# Side-chain swaps in a minibinder against cysteine proteinase inhibitor 1

The target is cysteine proteinase inhibitor 1 from Actinidia chinensis var. chinensis.

Target sequence: GRKRVAAGGWRPIENLNSAEVQDVAQFAVSEHNKQANDELQYQSVVRGYTQVVAGTNYRLVIAAKDGAVVGNYEAVVWDKPWMHFRNLTSFRKV

Starting binder: SQAELAEVKERIYYATKHIQQLLAVLAEDPGNQQLQSELKETIGDFFALKKLEKKVKKKVKKKPKNQ

Computed backbone of the complex, before any changes:
């Protein structure tokens, strides 16, 4: 049956390989690179959560290369596809 | 164009589905003022898209088959 998630809470993402999740993760790395003048190379999504707001908040742990070294980075992205709106709200190495 | 109208209708569809999701979440916690505010914002987005749909429909009508 359907798994219930607490109202307004963070729900674990079951399919990390979905086109939606990968697109948001790639956006997060690209936007971070632009804002911070960085050159991280997106690798994969390690884990993540979504939260229902006016749109969707994604909280993703992303594996990305910094040169030859792979690190994990936590990104939060607010997405409203019907408004063509996407905003990187935080990005940090974890 | 017809492609432009179809795209706006798809956006309205996604906004509508999200309103339904917010209503379902809010039904479990109806006094949640933050969720009420999120619902109001998404409803606002829906109405903005309905206005856009109306403008695009007028643009398609003003450009009949010979345009």
């Amino acid at each position: 049956g359907r798994k219930r998630v607490a109202a307004g809470g963070w729900r674990p993402i079951e399919n990390l390989n979905s086109a939606e999740v990968q697109d948001v993760a790639q956006f997060a790395v690209s936007e971070h690179n632009k804002q911070a003048n960085d050159e991280l190379q997106y690798q994969s999504v390690v884990r993540g959560y979504t939260q229902v707001v006016a749109g969707t908040n994604y909280r993703l742990v992303i594996a990305a290369k910094d040169g030859a070294v792979v690190g994990n980075y936590e990104a939060v992205v607010w997405d409203k596809p019907w408004m063509h709106f996407r905003n990187l709200t935080s990005f940090r190495k974890v | 164009s017809q492609a432009e109208l179809a795209e706006v209708k798809e956006r309205i569809y996604y906004a509508t589905k999200h309103i339904q999701q917010l209503l379902a979440v809010l039904a479990e916690d109806p006094g949640n003022q933050q969720l009420q505010s999120e619902l109001k914002e998404t409803i606002g987005d829906f109405f903005a898209l309905k206005k856009l749909e109306k403008k695009v429909k007028k643009k398609v009508k003003k450009k009949p088959k010979n345009q």

All structures and binding effects described here are computed, not measured.

## Variant 1: E38F

What does E38F do in the binder's second helix?

Result: It ranks worse than the start. The glutamate rests against target V53 and A54 and hydrogen-bonds to the A54 backbone. With phenylalanine, the binder cannot be placed reliably, perhaps because the ring is too bulky beside this target loop.

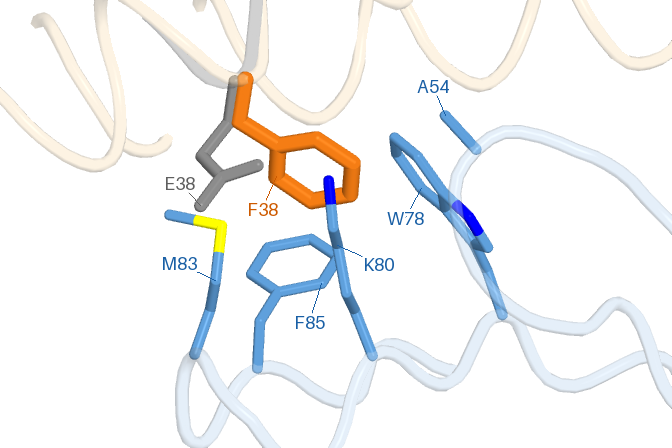
E38F near target A54, W78, K80, M83 and F85, with the old binder laid onto the new pose (old side chain gray, new orange, target blue). Only one of the repeated predictions is pictured each time, with dashes for its possible hydrogen bonds; the text follows the consensus of the predictions, so the two can differ.

## Variant 2: R11V

How does R11V fare in the first helix?

Result: The predicted effect is strongly negative. Arginine lies against target W82 and H84 and donates a hydrogen bond to the W82 backbone. Valine has neither that reach nor a side-chain donor, which may explain why no dependable binding arrangement emerges.

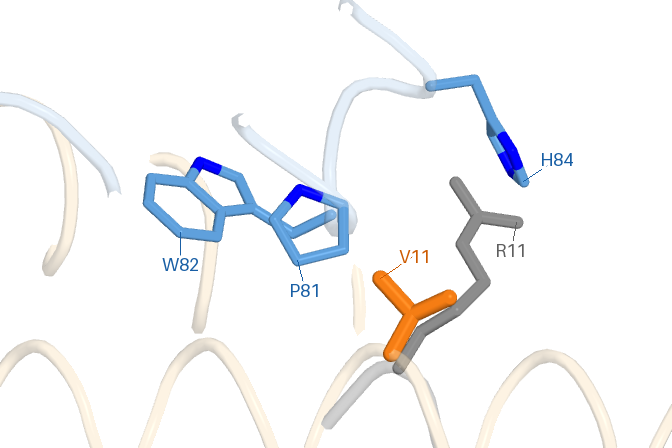
R11V near target P81, W82 and H84, with the old binder overlaid on the new pose.

## Variant 3: E7Y

What if E7Y puts an aromatic ring one turn earlier?

Result: It comes out far behind in the prediction. Binder E7 hydrogen-bonds to target H84. A large, neutral tyrosine may be a poor substitute for that carboxylate, though the new complex is too uncertain to show its contacts.

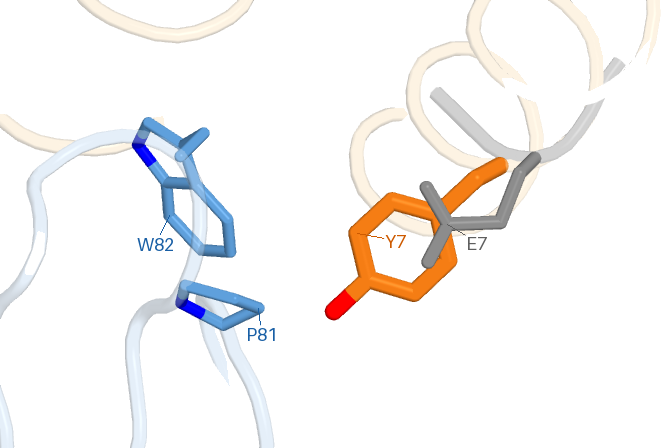
E7Y near target P81 and W82, with the old binder overlaid on the new pose.

## Variant 4: D45P

What follows from D45P in the second helix?

Result: The swap is predicted to be very damaging, and the binder's placement becomes uncertain. Aspartate forms a salt bridge with target K80, hydrogen-bonds to W82 and sits against W82 and M83. Proline cannot supply those polar interactions and probably distorts the helix too.

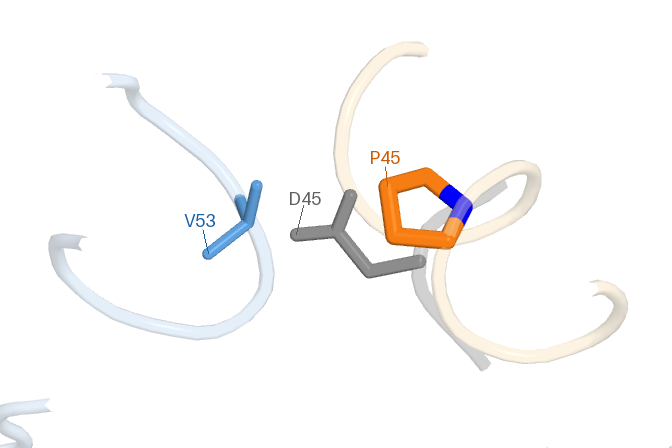
D45P near target V53, with the old binder overlaid on the new pose.

## Variant 5: L35V

Does shortening a hydrophobic side chain with L35V matter?

Result: It is predicted to be tolerated, ranking about level with the start, which remains the best design so far. Valine only grazes target A7, where leucine makes fuller contact. Meanwhile binder E41 gains a contact with target W78, possibly compensating.

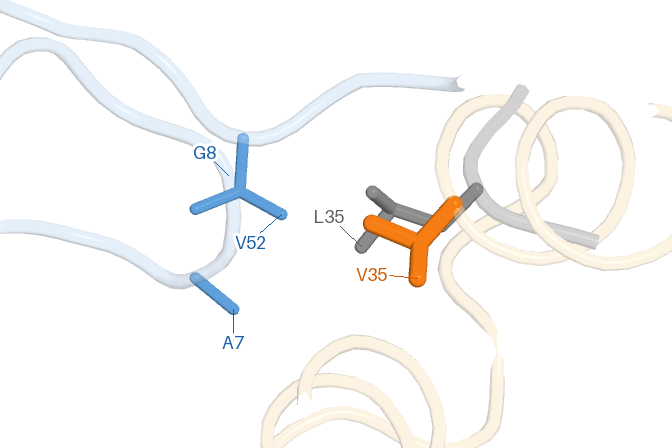
L35V beside target A7, G8 and V52.

## Variant 6: V25F+D45S

What happens when V25F+D45S alters both helices?

Result: The pair ranks far worse and yields no trustworthy pose. Binder V25 touches target A7, where phenylalanine might crowd the interface, while serine lacks the charge that pairs binder D45 with target K80. Either swap could be responsible.

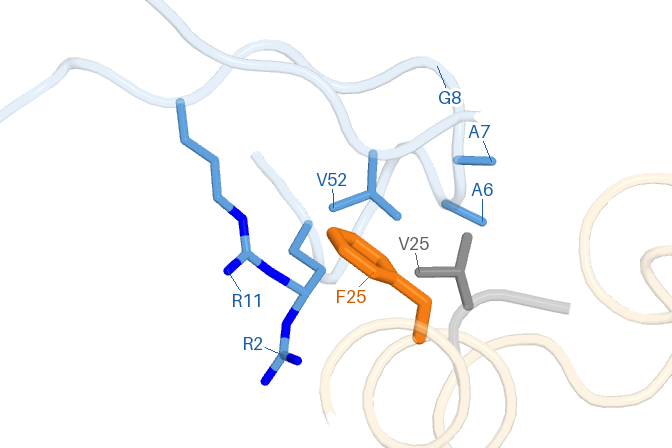
V25F among target R2, A6, A7, G8, R11 and V52.

## Variant 7: E7D

How does E7D, the same charge on a shorter side chain, compare?

Result: It comes out ahead in the prediction and becomes the best design so far. Both acids hydrogen-bond to target H84, so the contacts alone do not explain the gain. Aspartate may give up less flexibility in forming the bond.

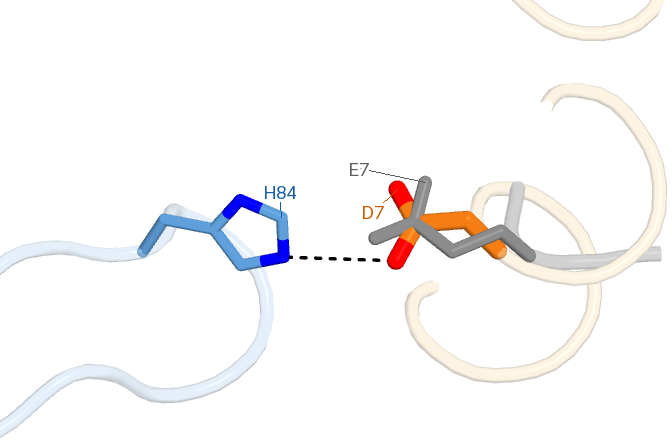
E7D beside target H84.

## Variant 8: L35Y

With binder D7 in place, what does L35Y do?

Result: The predicted effect is sharply negative. Leucine meets the small target residue A7, whereas tyrosine leaves the binder without a reliable placement. Its rigid ring and polar tip may fit this spot poorly.

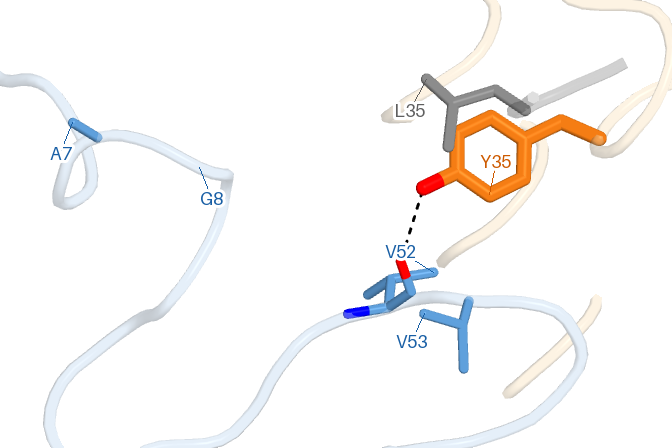
L35Y beside target A7, G8, V52 and V53.

## Variant 9: R11M+L35W

Where does R11M+L35W rank?

Result: It falls far behind in the prediction, with an uncertain pose. Methionine is long but cannot reproduce arginine's hydrogen bond to the target W82 backbone, and tryptophan adds bulk where leucine meets target A7. This variant cannot separate the two effects.

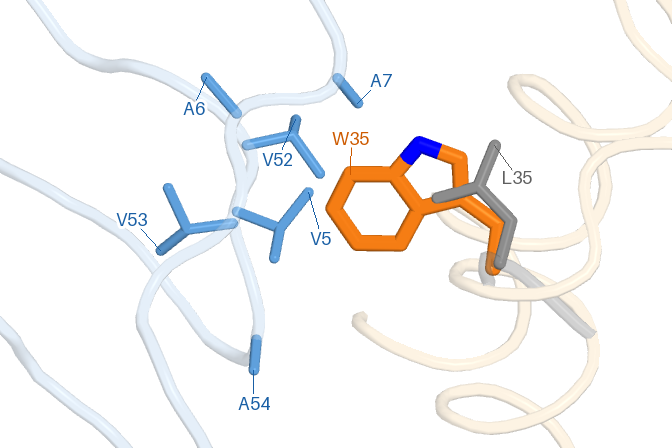
L35W near target V5 to A7 and V52 to A54, with the old binder overlaid on the new pose.

## Variant 10: T42L

What comes of T42L, a larger, more hydrophobic residue in the second helix?

Result: The modelled interface deteriorates. Both side chains touch target W82, but binder Y14 loses that residue and binder L22 shifts from target V52 to V53. Binder E41 and L49 gain contacts with target W78 and M83, respectively, apparently too little to offset the disturbance.

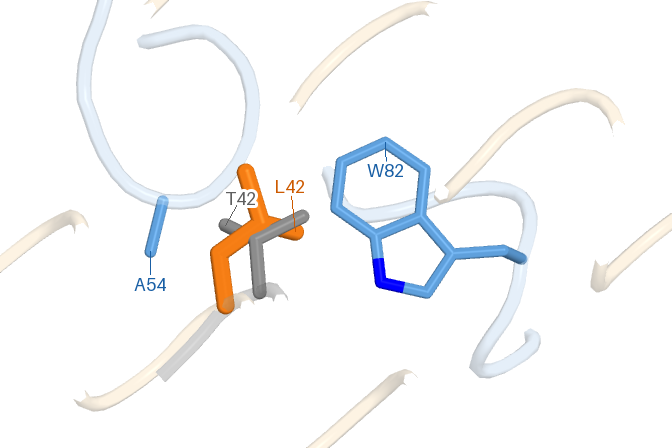
T42L beside target A54 and W82.

## Variant 11: E38A

What if E38A trims a side chain to a methyl group?

Result: The modelled interface improves, and the swap joins E7D in the best design so far. Alanine still touches target A54, although the hydrogen bond and the V53 contact are absent here. Binder Y14 also reaches target P81. Together with E38F, this suggests that a small residue suits the space beside the loop.

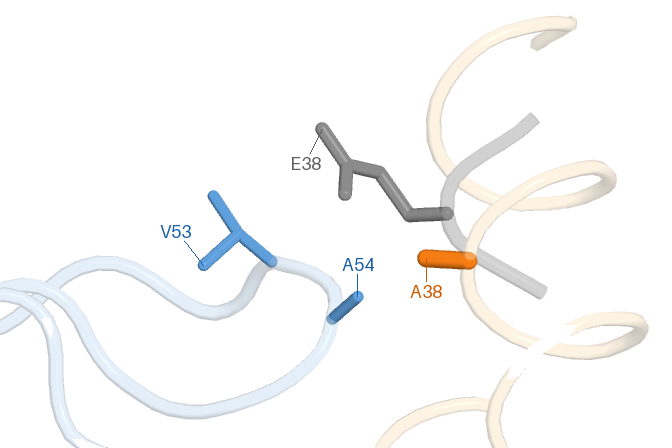
E38A beside target V53 and A54.

## Variant 12: L23Q

How does the polar swap L23Q affect the design?

Result: The ranking is essentially unchanged, and the swap is not kept. Neither residue consistently touches the target. Elsewhere, binder V25 gains target G8 and V52, while binder D7 loses its bond to target H84 and binder Y14 leaves target P81.

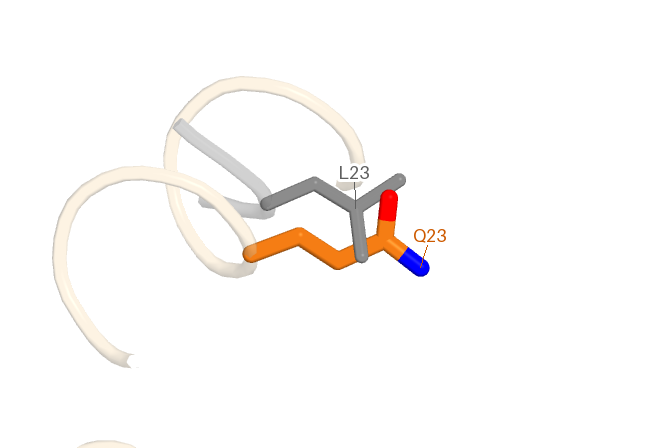
L23Q, with no target residue close enough to draw.

## Variant 13: H18L+L35M

What is the effect of H18L+L35M?

Result: The combination is predicted to be highly damaging. Binder H18 hydrogen-bonds to the backbone of target V53 and G55 and lies against G55 and W82; leucine retains only the W82 contact. Binder M35 still meets target A7. Binder Y14, L22 and T42 lose contacts, while new ones form with target R2 and V5. Losing the histidine's bonds is a plausible cause, but neither swap is tested alone.

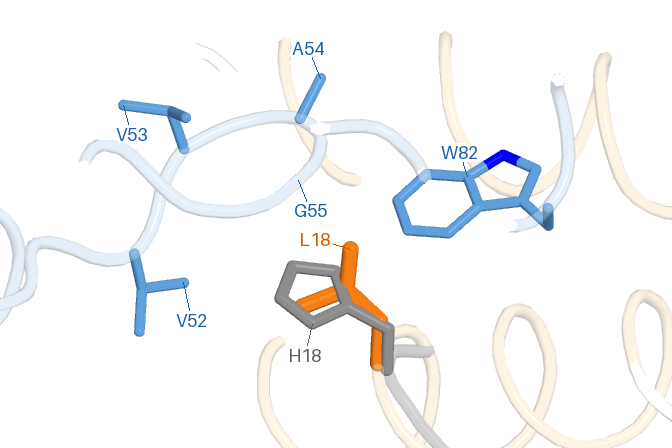
H18L near target V52 to G55 and W82, with the old binder overlaid on the new pose.

## Variant 14: D7E+A15P

How does the design respond to D7E+A15P in the first helix?

Result: It ranks much worse. Binder E7 still bonds to target H84 and binder P15 still touches target W82, but binder Y14, Q21 and L35 lose target P81, V52 and A7, respectively. Proline may bend the helix, although the pair also undoes the favorable E7D.

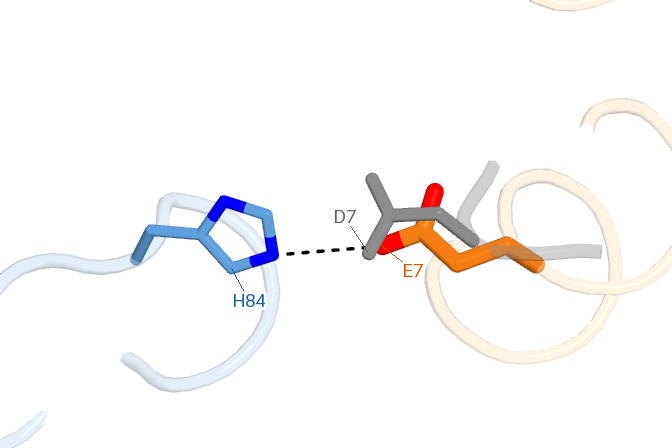
D7E beside target H84.

## Variant 15: T42L

What does T42L do now that the binder carries A38?

Result: It again comes out behind in the prediction. Leucine keeps the contact with target W82, but binder Y14 loses target P81 and W82, and binder D7 loses its bond to target H84. Y14 parts from W82 in both T42L variants, suggesting that leucine disrupts the fit around that ring.

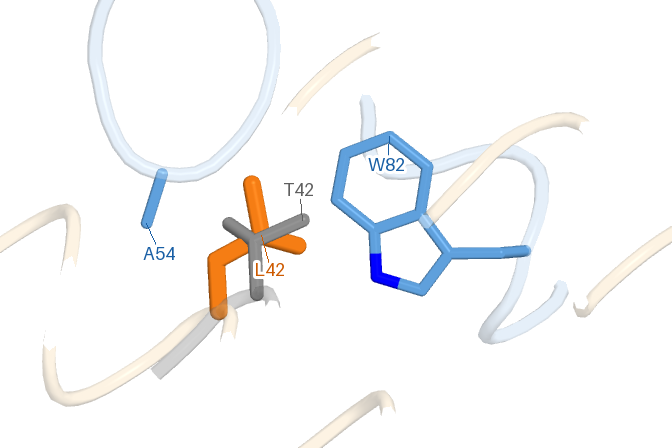
T42L next to target A54 and W82.

## Variant 16: L35W

How does L35W fare as a single swap?

Result: The predicted effect is negative. Tryptophan trades target A7 for contact with V5 and a hydrogen bond to the V52 backbone. Binder V25 and E28 also engage the target's N-terminal stretch, but binder D45 loses its salt bridge with target K80. The new contacts may come at the expense of a more valuable one.

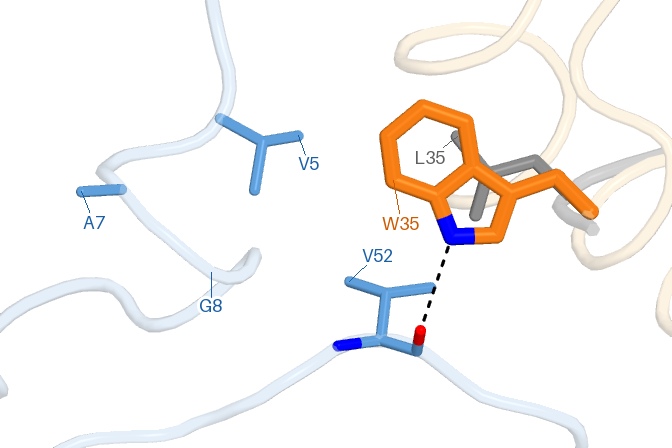
L35W beside target V5, A7, G8 and V52.

## Variant 17: Y14L+K63N

What does Y14L+K63N bring?

Result: The pair ranks slightly better and is kept. Leucine touches target P81 and W82 just as tyrosine does, and binder position 63, in a loop, has no lasting target contact before or after. The contacts do not explain the small gain, and neither swap can be credited alone.

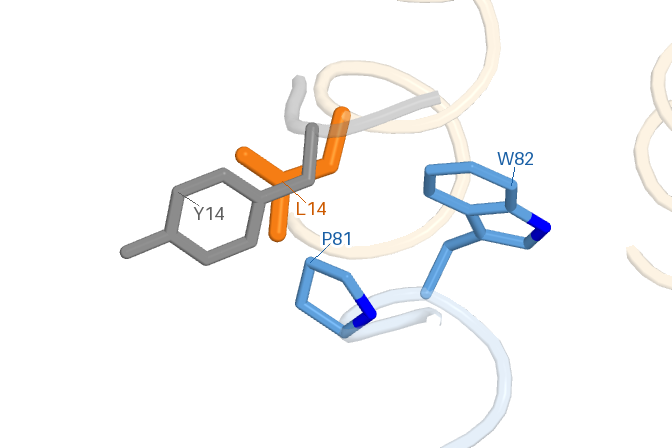
Y14L beside target P81 and W82.

## What this target wants from a binder

The best design overall carries E7D+Y14L+E38A+K63N. It ranks far better than the start and has a confidently predicted interface.

Final binder: SQAELADVKERIYLATKHIQQLLAVLAEDPGNQQLQSALKETIGDFFALKKLEKKVKKKVKKNPKNQ

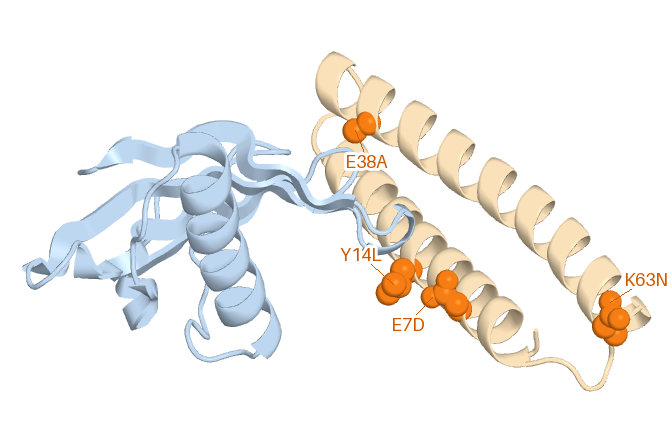
The final complex, with the target pale blue, the binder pale orange and side chains that differ from the start as orange spheres.

The predictions favor two helices that surround target W82, using binder R11, L14, A15, H18, T42, D45 and L49. They also favor polar partners around this core: a short acid at binder position 7 for target H84, arginine at 11 for the W82 backbone, and aspartate at 45 for K80 and W82. Histidine at 18, bonding to the target V53 and G55 backbone, appears worth keeping, though the evidence comes from a paired swap.

Elsewhere, the predictions prefer modest side chains: alanine at binder position 38 against target V53 and A54, threonine over leucine at 42, and leucine or valine at 35 near target A7. They disfavor the aromatic residues tried at 7, 35 and 38, variants with proline in either helix, and swaps that strip binder R11 or D45 of their charged, hydrogen-bonding groups.